Substitutions in a minibinder against TRM112

The starting design is a helical minibinder of 89 residues that lays its second and fourth helices against the multifunctional methyltransferase subunit TRM112 from Basidiomycota. All structures and binding effects described here are computed predictions, not measurements.

Target sequence: MVRLITHNMLACHVKNCTKDNFPLVFSEVELVERPAPINPDFIKRFLPKLDWKALVDTARSLGDTSLPDTMPENWTDEEIQALHHVLFELHVEEGIMTCRGCGHAYPVANGIPNMLLAEHEVGR

Starting design: SALMKRLFEKFKRSSGPAKMKAFEEFDKELNKHLAKYKRLRKTGKTPEEEAAGGELEASAEEEREYVQMFMSILQMYQQFYDIIAKMQQ

Predicted starting complex, target first:
């Protein structure tokens, strides 16, 4: 359920947490790799939506070093396959996503991120 | 949102050009929500707090509902990819 395509779009949303609130940092991770069919044309549509540095840093923290430091301008088949693998085939089943800015922890259990805040955490 | 759920259902039941049109409409709406979520990231304010002018503060329940809606939208978008990728095999 939690795949890096989703993680790349998530930030801390504790009220007024606006510094270092993205990306969320994984810890205590149980990572599962599941093959998925590839669609290169669809992947290319994602490119404008991605924060590339956050994606590369996160993938490396999970043990996948296949992505280059800067986003390619002319994609090879091998580069598209690496992006597909990182975005869609790495699944975080258990773990913690932590905001570097405020320290709030968002647990992941059974592949589902709990992004809900307790009432006292809203408006901080 | 209700619109995005309707577009996802239309996508699932459609074929050919209509299926891709439903996806394109969903993707356009996703970009709008993504921009709003990125504004929440930068400002700490929900889209309703920013857009309304006279509303200076959203309730805890309103913020939770917005985040839940955004998570639902991302889940549907992952399902779009999974369906489209299977069609290309």
């Amino acid at each position: 359920m939690v795949r890096l395509i989703t993680h790349n779009m998530l930030a801390c949303h504790v009220k007024n947490c606006t510094k270092d609130n993205f990306p969320l940092v994984f810890s205590e991770v149980e990572l599962v790799e599941r093959p998925a069919p590839i669609n290169p044309d669809f992947i290319k549509r994602f490119l404008p939506k991605l924060d590339w540095k956050a994606l590369v840093d996160t993938a490396r923290s999970l043990g996948d070093t296949s992505l280059p430091d800067t986003m390619p301008e002319n994609w090879t088949d091998e580069e598209i396959q690496a992006l597909h693998h990182v975005l869609f085939e790495l699944h975080v089943e258990e773990g913690i996503m932590t905001c570097r800015g405020c320290g709030h922890a968002y647990p992941v259990a059974n592949g589902i991120p709990n992004m809900l805040l307790a009432e006292h955490e809203v408006g901080r | 949102s209700a619109l995005m759920k309707r577009l996802f259902e239309k996508f699932k039941r459609s074929s050919g050009p209509a299926k891709m049109k439903a996806f394109e409409e969903f993707d356009k709406e996703l970009n709008k929500h993504l921009a709003k979520y990125k504004r929440l990231r930068k400002t700490g304010k929900t889209p309703e707090e920013e857009a309304a002018g006279g509303e200076l503060e959203a309730s805890a329940e309103e913020e939770r509902e917005y985040v839940q809606m955004f998570m639902s939208i991302l889940q549907m978008y992952q399902q779009f990819y999974d369906i489209i990728a299977k069609m290309q095999q």

Binder helix 2 forms salt bridges with target R45 and K49 and continues past target M9 to the loop around A11. Helix 4 runs from target V122 and L116, across M9, to a largely nonpolar patch around target F42 and P37. Each step alters the incumbent, the best design so far, and is judged against it.

1. I84->L is a predicted improvement. Both side chains rest on target F42, but with leucine the binder backbone also hydrogen bonds to target N39. Moving the branch point away from the backbone may let the helix settle more comfortably. L84 is carried forward.

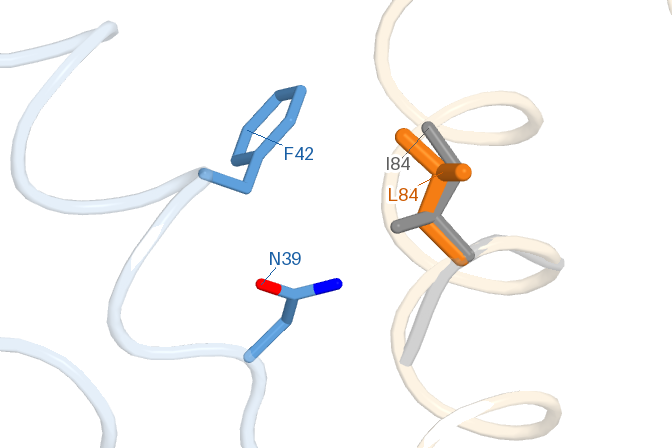
I84->L beside target N39 and F42, with the old side chain gray, the new one orange and target residues blue. Throughout, dashed lines are the polar contacts of just the one model drawn; the description keeps to bonds found in a majority of the models.

2. The L84->R variant is expected to bind far less readily than the incumbent. Arginine keeps the contacts with target N39 and F42, and binder R64 reaches target V122, but helix 4 loses packing against target M1, T6 and K49. A charged side chain probably suits the phenylalanine surface poorly and shifts the helix. L84 stays.

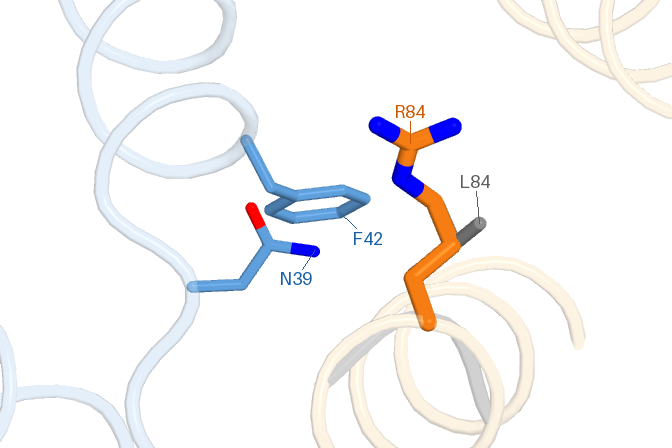
L84->R with target N39 and F42.

3. Applied to the incumbent, E63->R is predicted to benefit binding. Glutamate only grazes target H13, K15 and V122, whereas arginine hydrogen bonds to the H13 backbone and lies against K15. Its longer reach and its ability to donate hydrogen bonds plausibly account for the gain. R63 is kept.

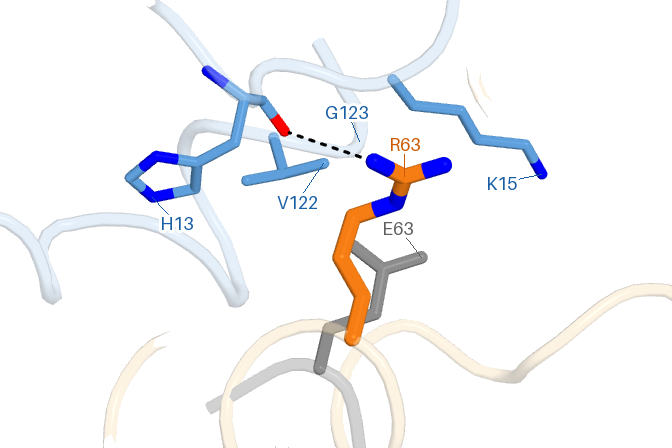
E63->R among target H13, K15 and V122.

4. R41->Y, modelled against the target, shows a loss in affinity. Tyrosine preserves the packing on target A11 and F22 and the backbone hydrogen bond to N21, and adds packing on N21. These contacts do not explain the loss. R41 stays.

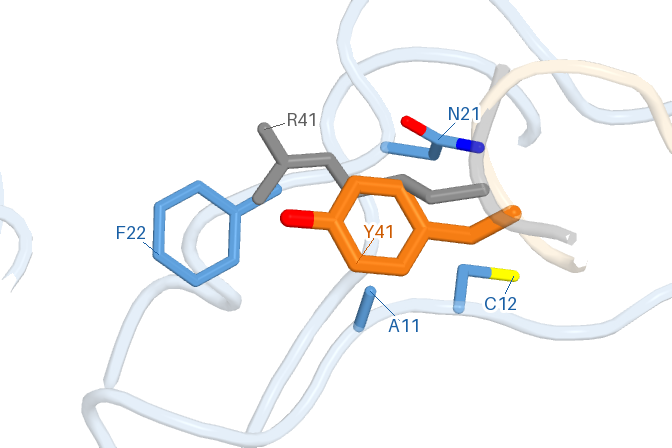
R41->Y near target A11, N21 and F22.

5. For A85->S, the prediction is a neutral change. Serine still touches target P37, and adds a hydrogen bond to its backbone and contact with target I38. The cost of stripping water from the hydroxyl may cancel the benefit. The incumbent keeps alanine.

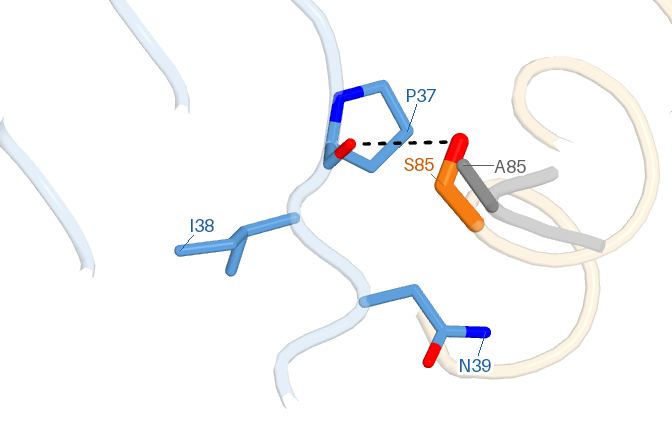
A85->S alongside target P37, I38 and N39.

6. The Y81->E variant is predicted to bind about as readily as the incumbent. Tyrosine hydrogen bonds to target H84 and the N39 backbone while nestling among F42, I43 and F88. Glutamate retains only F42 and F88, and binder L84 also loses its contact with target F42. The contacts leave it unclear why this costs so little. Y81 remains.

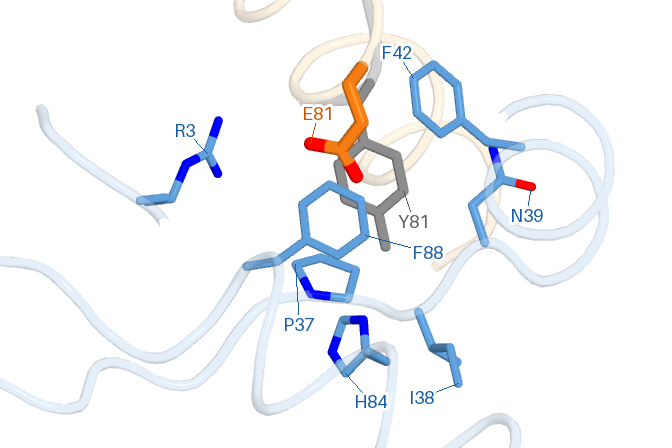
Y81->E with target N39, F42, H84 and F88.

7. Together, R41->F + K86->V are predicted to be detrimental to binding. Phenylalanine holds on to target A11 and N21 but loses F22, while position 86 only brushes target P37 before and after. The result resembles step 4 and suggests that a ring replaces R41 poorly, although the valine may contribute. Neither is kept.

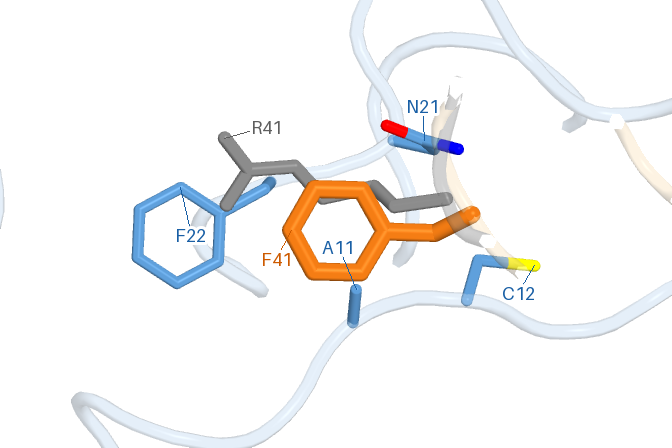
R41->F near target A11, N21 and F22.

8. E24->K gives essentially no change in computed affinity. The salt bridge to target R45 is replaced by a close approach of like charges. That is normally unfavorable, so these flexible side chains may be screened by solvent. The incumbent is unchanged.

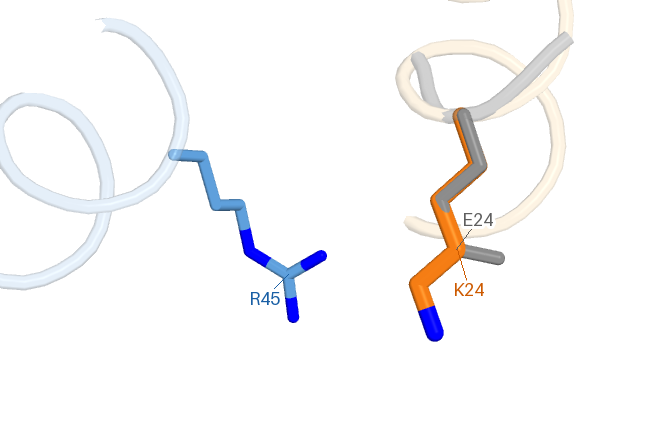
E24->K next to target R45.

9. Y77->R + Q88->Y is a predicted setback. Y77 lies against target F42, F46 and K49; arginine keeps F46 and hydrogen bonds to the backbone of target I5. Y88 touches target N39, where glutamine has no stable contact. Binder L30, N31 and L34 all lose target K49, a plausible cost that cannot be assigned to either substitution alone. Both are dropped.

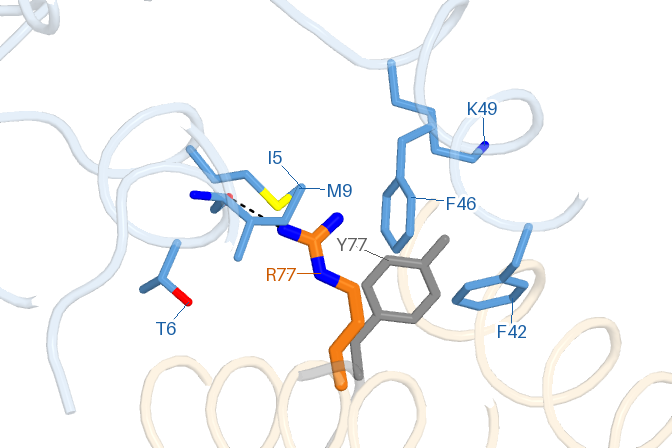
Y77->R among target I5, F42, F46 and K49.

10. The D82->Y variant is expected to bind about as well as the incumbent. It trades a salt bridge with target R3 for packing on target P37, and binder Y81, A85 and K86 gain contacts along target P37 to N39. The gains and the loss appear to balance. D82 stays.

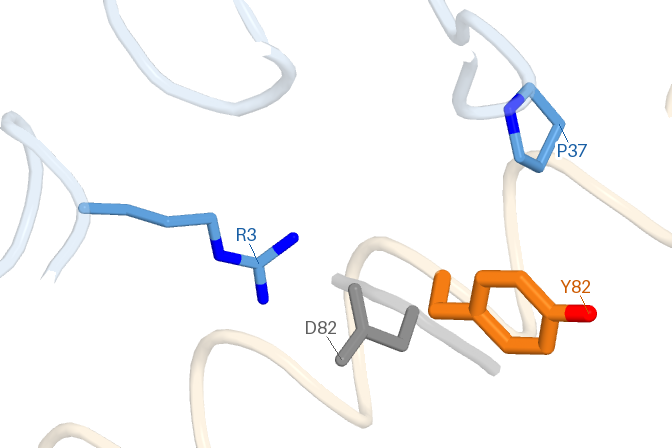
D82->Y with target R3 and P37.

11. R64->H is predicted to be neutral for binding. Arginine leans on target L116; histidine does too, and also touches target L117 and hydrogen bonds to its backbone. Some packing is added elsewhere, while binder Q68 loses target L116. The new contacts bring no clear net benefit, and histidine is not adopted.

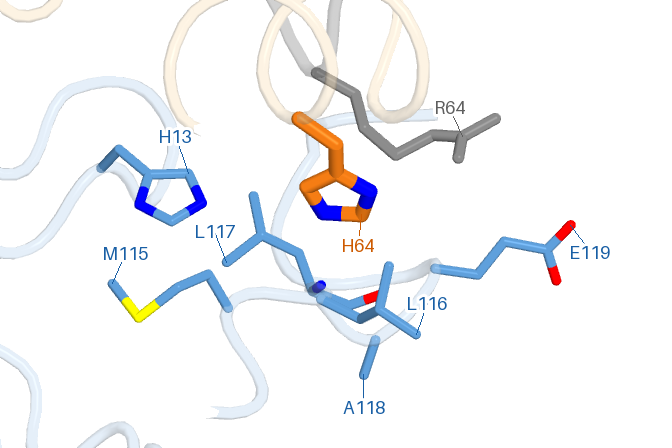
R64->H beside target M115, L116 and L117.

12. A85->I shows a loss in modelled affinity. Both residues touch target P37, but with isoleucine binder Y81 loses target N39 and binder Y77 loses target K49, although binder Q88 gains a hydrogen bond to N39. Since serine is tolerated, the likely problem is bulk pushing the helix off this loop. A85 stays.

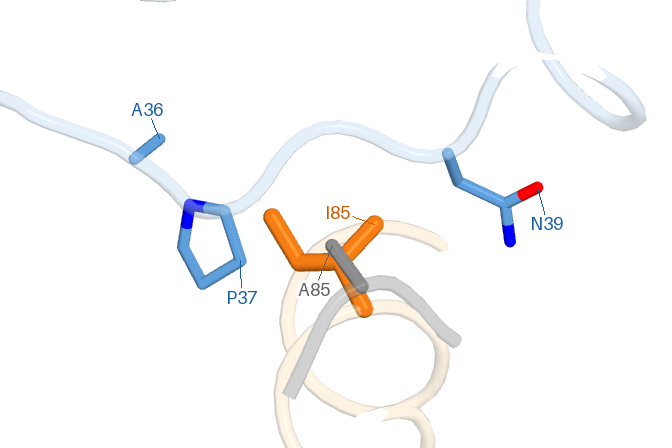
A85->I alongside target A36, P37 and N39.

13. For D27->E + L34->A, the prediction is a large setback. The longer glutamate pairs with target R45 as well as K49, while binder E24 loses its bridge to R45. Leucine packs against target M9 and K49, whereas alanine scarcely reaches M9. Because breaking the E24 bridge is tolerated in step 8, lost hydrophobic packing is the likelier cause, though neither substitution is tested alone. The incumbent stands.

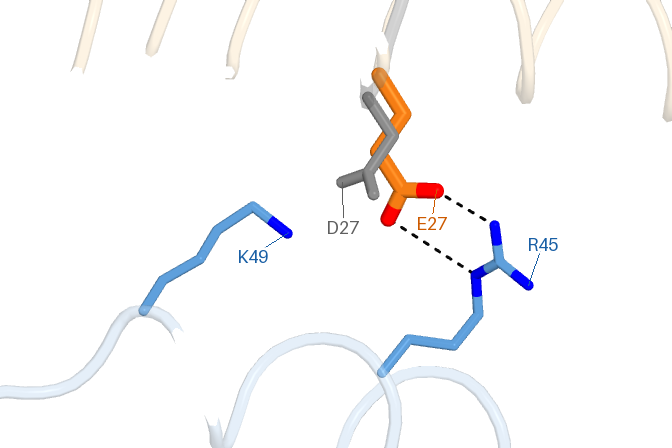
D27->E with target R45 and K49.

14. The L40->F + R64->N variant is predicted to bind more readily than the incumbent. Phenylalanine, like leucine, sits against target H13 and may offer its ring a broader surface. Asparagine keeps target L116 and adds a hydrogen bond to the L117 backbone, and binder F70 meets target M9. Both additions also appear in the neutral step 11, so they may not be the whole explanation. The pair shares the credit and joins the incumbent.

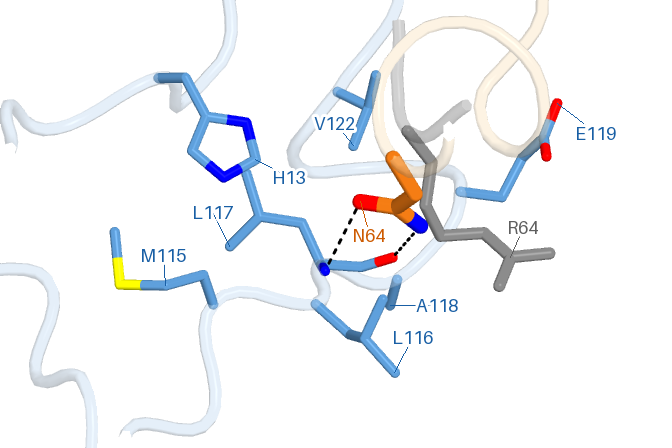
R64->N near target H13, L116 and L117.

15. Applied together, N64->R + F80->M are expected to weaken binding. Restoring arginine removes the hydrogen bond to target L117, and methionine gives up a faint contact with target F42. Binder L84 also loses its backbone bond to target N39. This fits a useful role for N64 without isolating it. N64 and F80 stay.

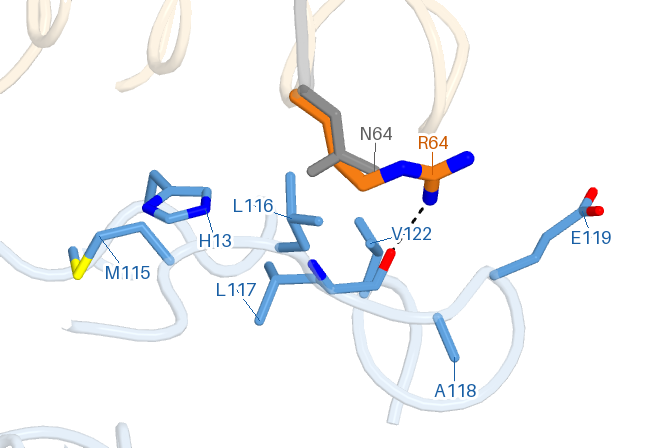
N64->R near target H13, L116 and L117.

16. A60->M + Y77->I leaves computed affinity about the same. Methionine keeps target V122 and exchanges E119 for L117, while isoleucine keeps target F46 but loses F42 and K49. Binder L74 and Q78 gain contacts near the target's N-terminus, and binder L34 loses target M9. These shifts may offset one another, and neither substitution is retained.

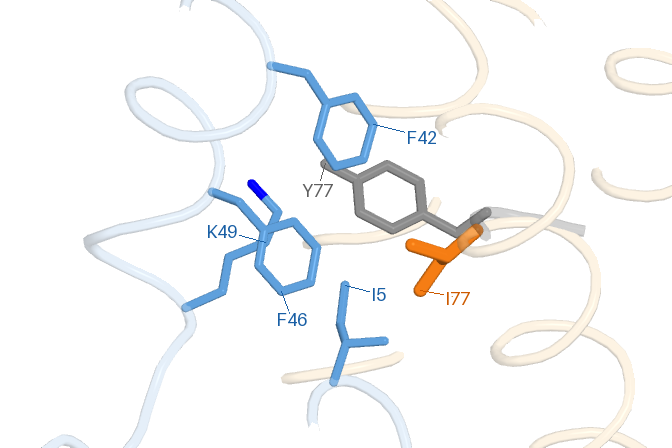
Y77->I among target I5, F42, F46 and K49.

17. L74->V + A85->L is predicted to be a large setback. Valine keeps target M9 and adds T6. At position 85, alanine fits against target P37, I38 and N39, but leucine touches only P37, and binder Y81 loses target N39 and I43. Crowding at 85 would agree with step 12, though valine's weaker preference for helices could add to the cost. Both are dropped.

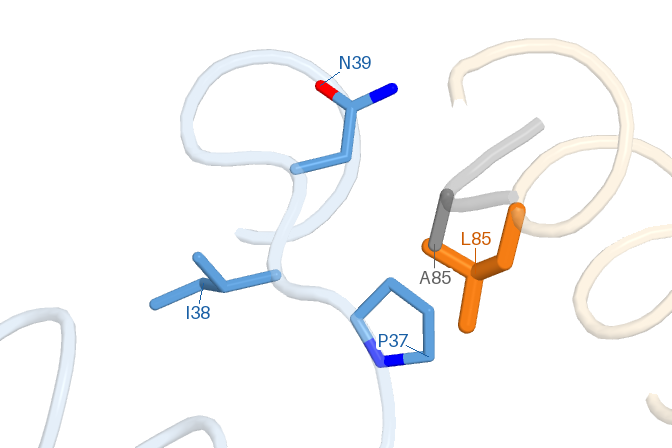
A85->L alongside target P37, I38 and N39.

The best design overall is the incumbent from step 14. It carries L40->F + E63->R + R64->N + I84->L and is predicted to bind far better than the start.

Final design: SALMKRLFEKFKRSSGPAKMKAFEEFDKELNKHLAKYKRFRKTGKTPEEEAAGGELEASAEERNEYVQMFMSILQMYQQFYDILAKMQQ

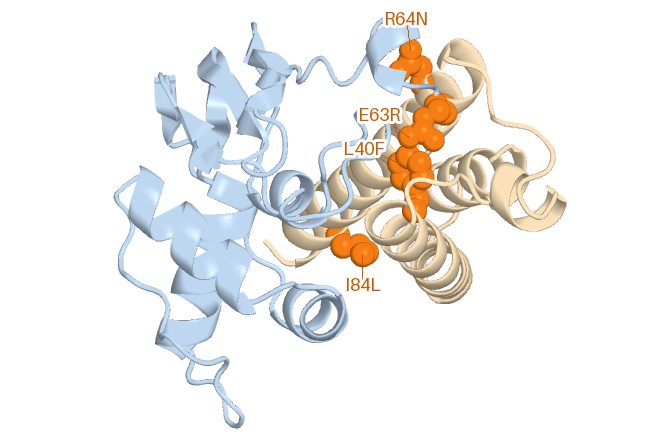
The final complex, with the target pale blue, the binder pale orange and the side chains that differ from the start as orange spheres.

The predictions favor a binder that covers the target's nonpolar surface around M9 and F42 and hydrogen bonds to the backbone of nearby loops. On helix 4, that means leucine at 84 against target F42, a small residue at 85 beside target P37, and arginine at 63 reaching the backbone of target H13. Phenylalanine at 40 and asparagine at 64 are favored as a pair, facing target H13 and L117. On helix 2, the predictions support arginine at 41, and D27 together with L34 around target K49 and M9.

The substitutions to avoid are arginine at 84, bulky side chains at 85 and aromatic rings at 41. Shrinking 34 and placing arginine at 77 also look unfavorable, though each is seen only alongside another change. Binder positions 24, 81 and 82 tolerate the replacements tried despite losing salt bridges or hydrogen bonds, so a contact's presence alone is a poor guide to its worth in predicted binding.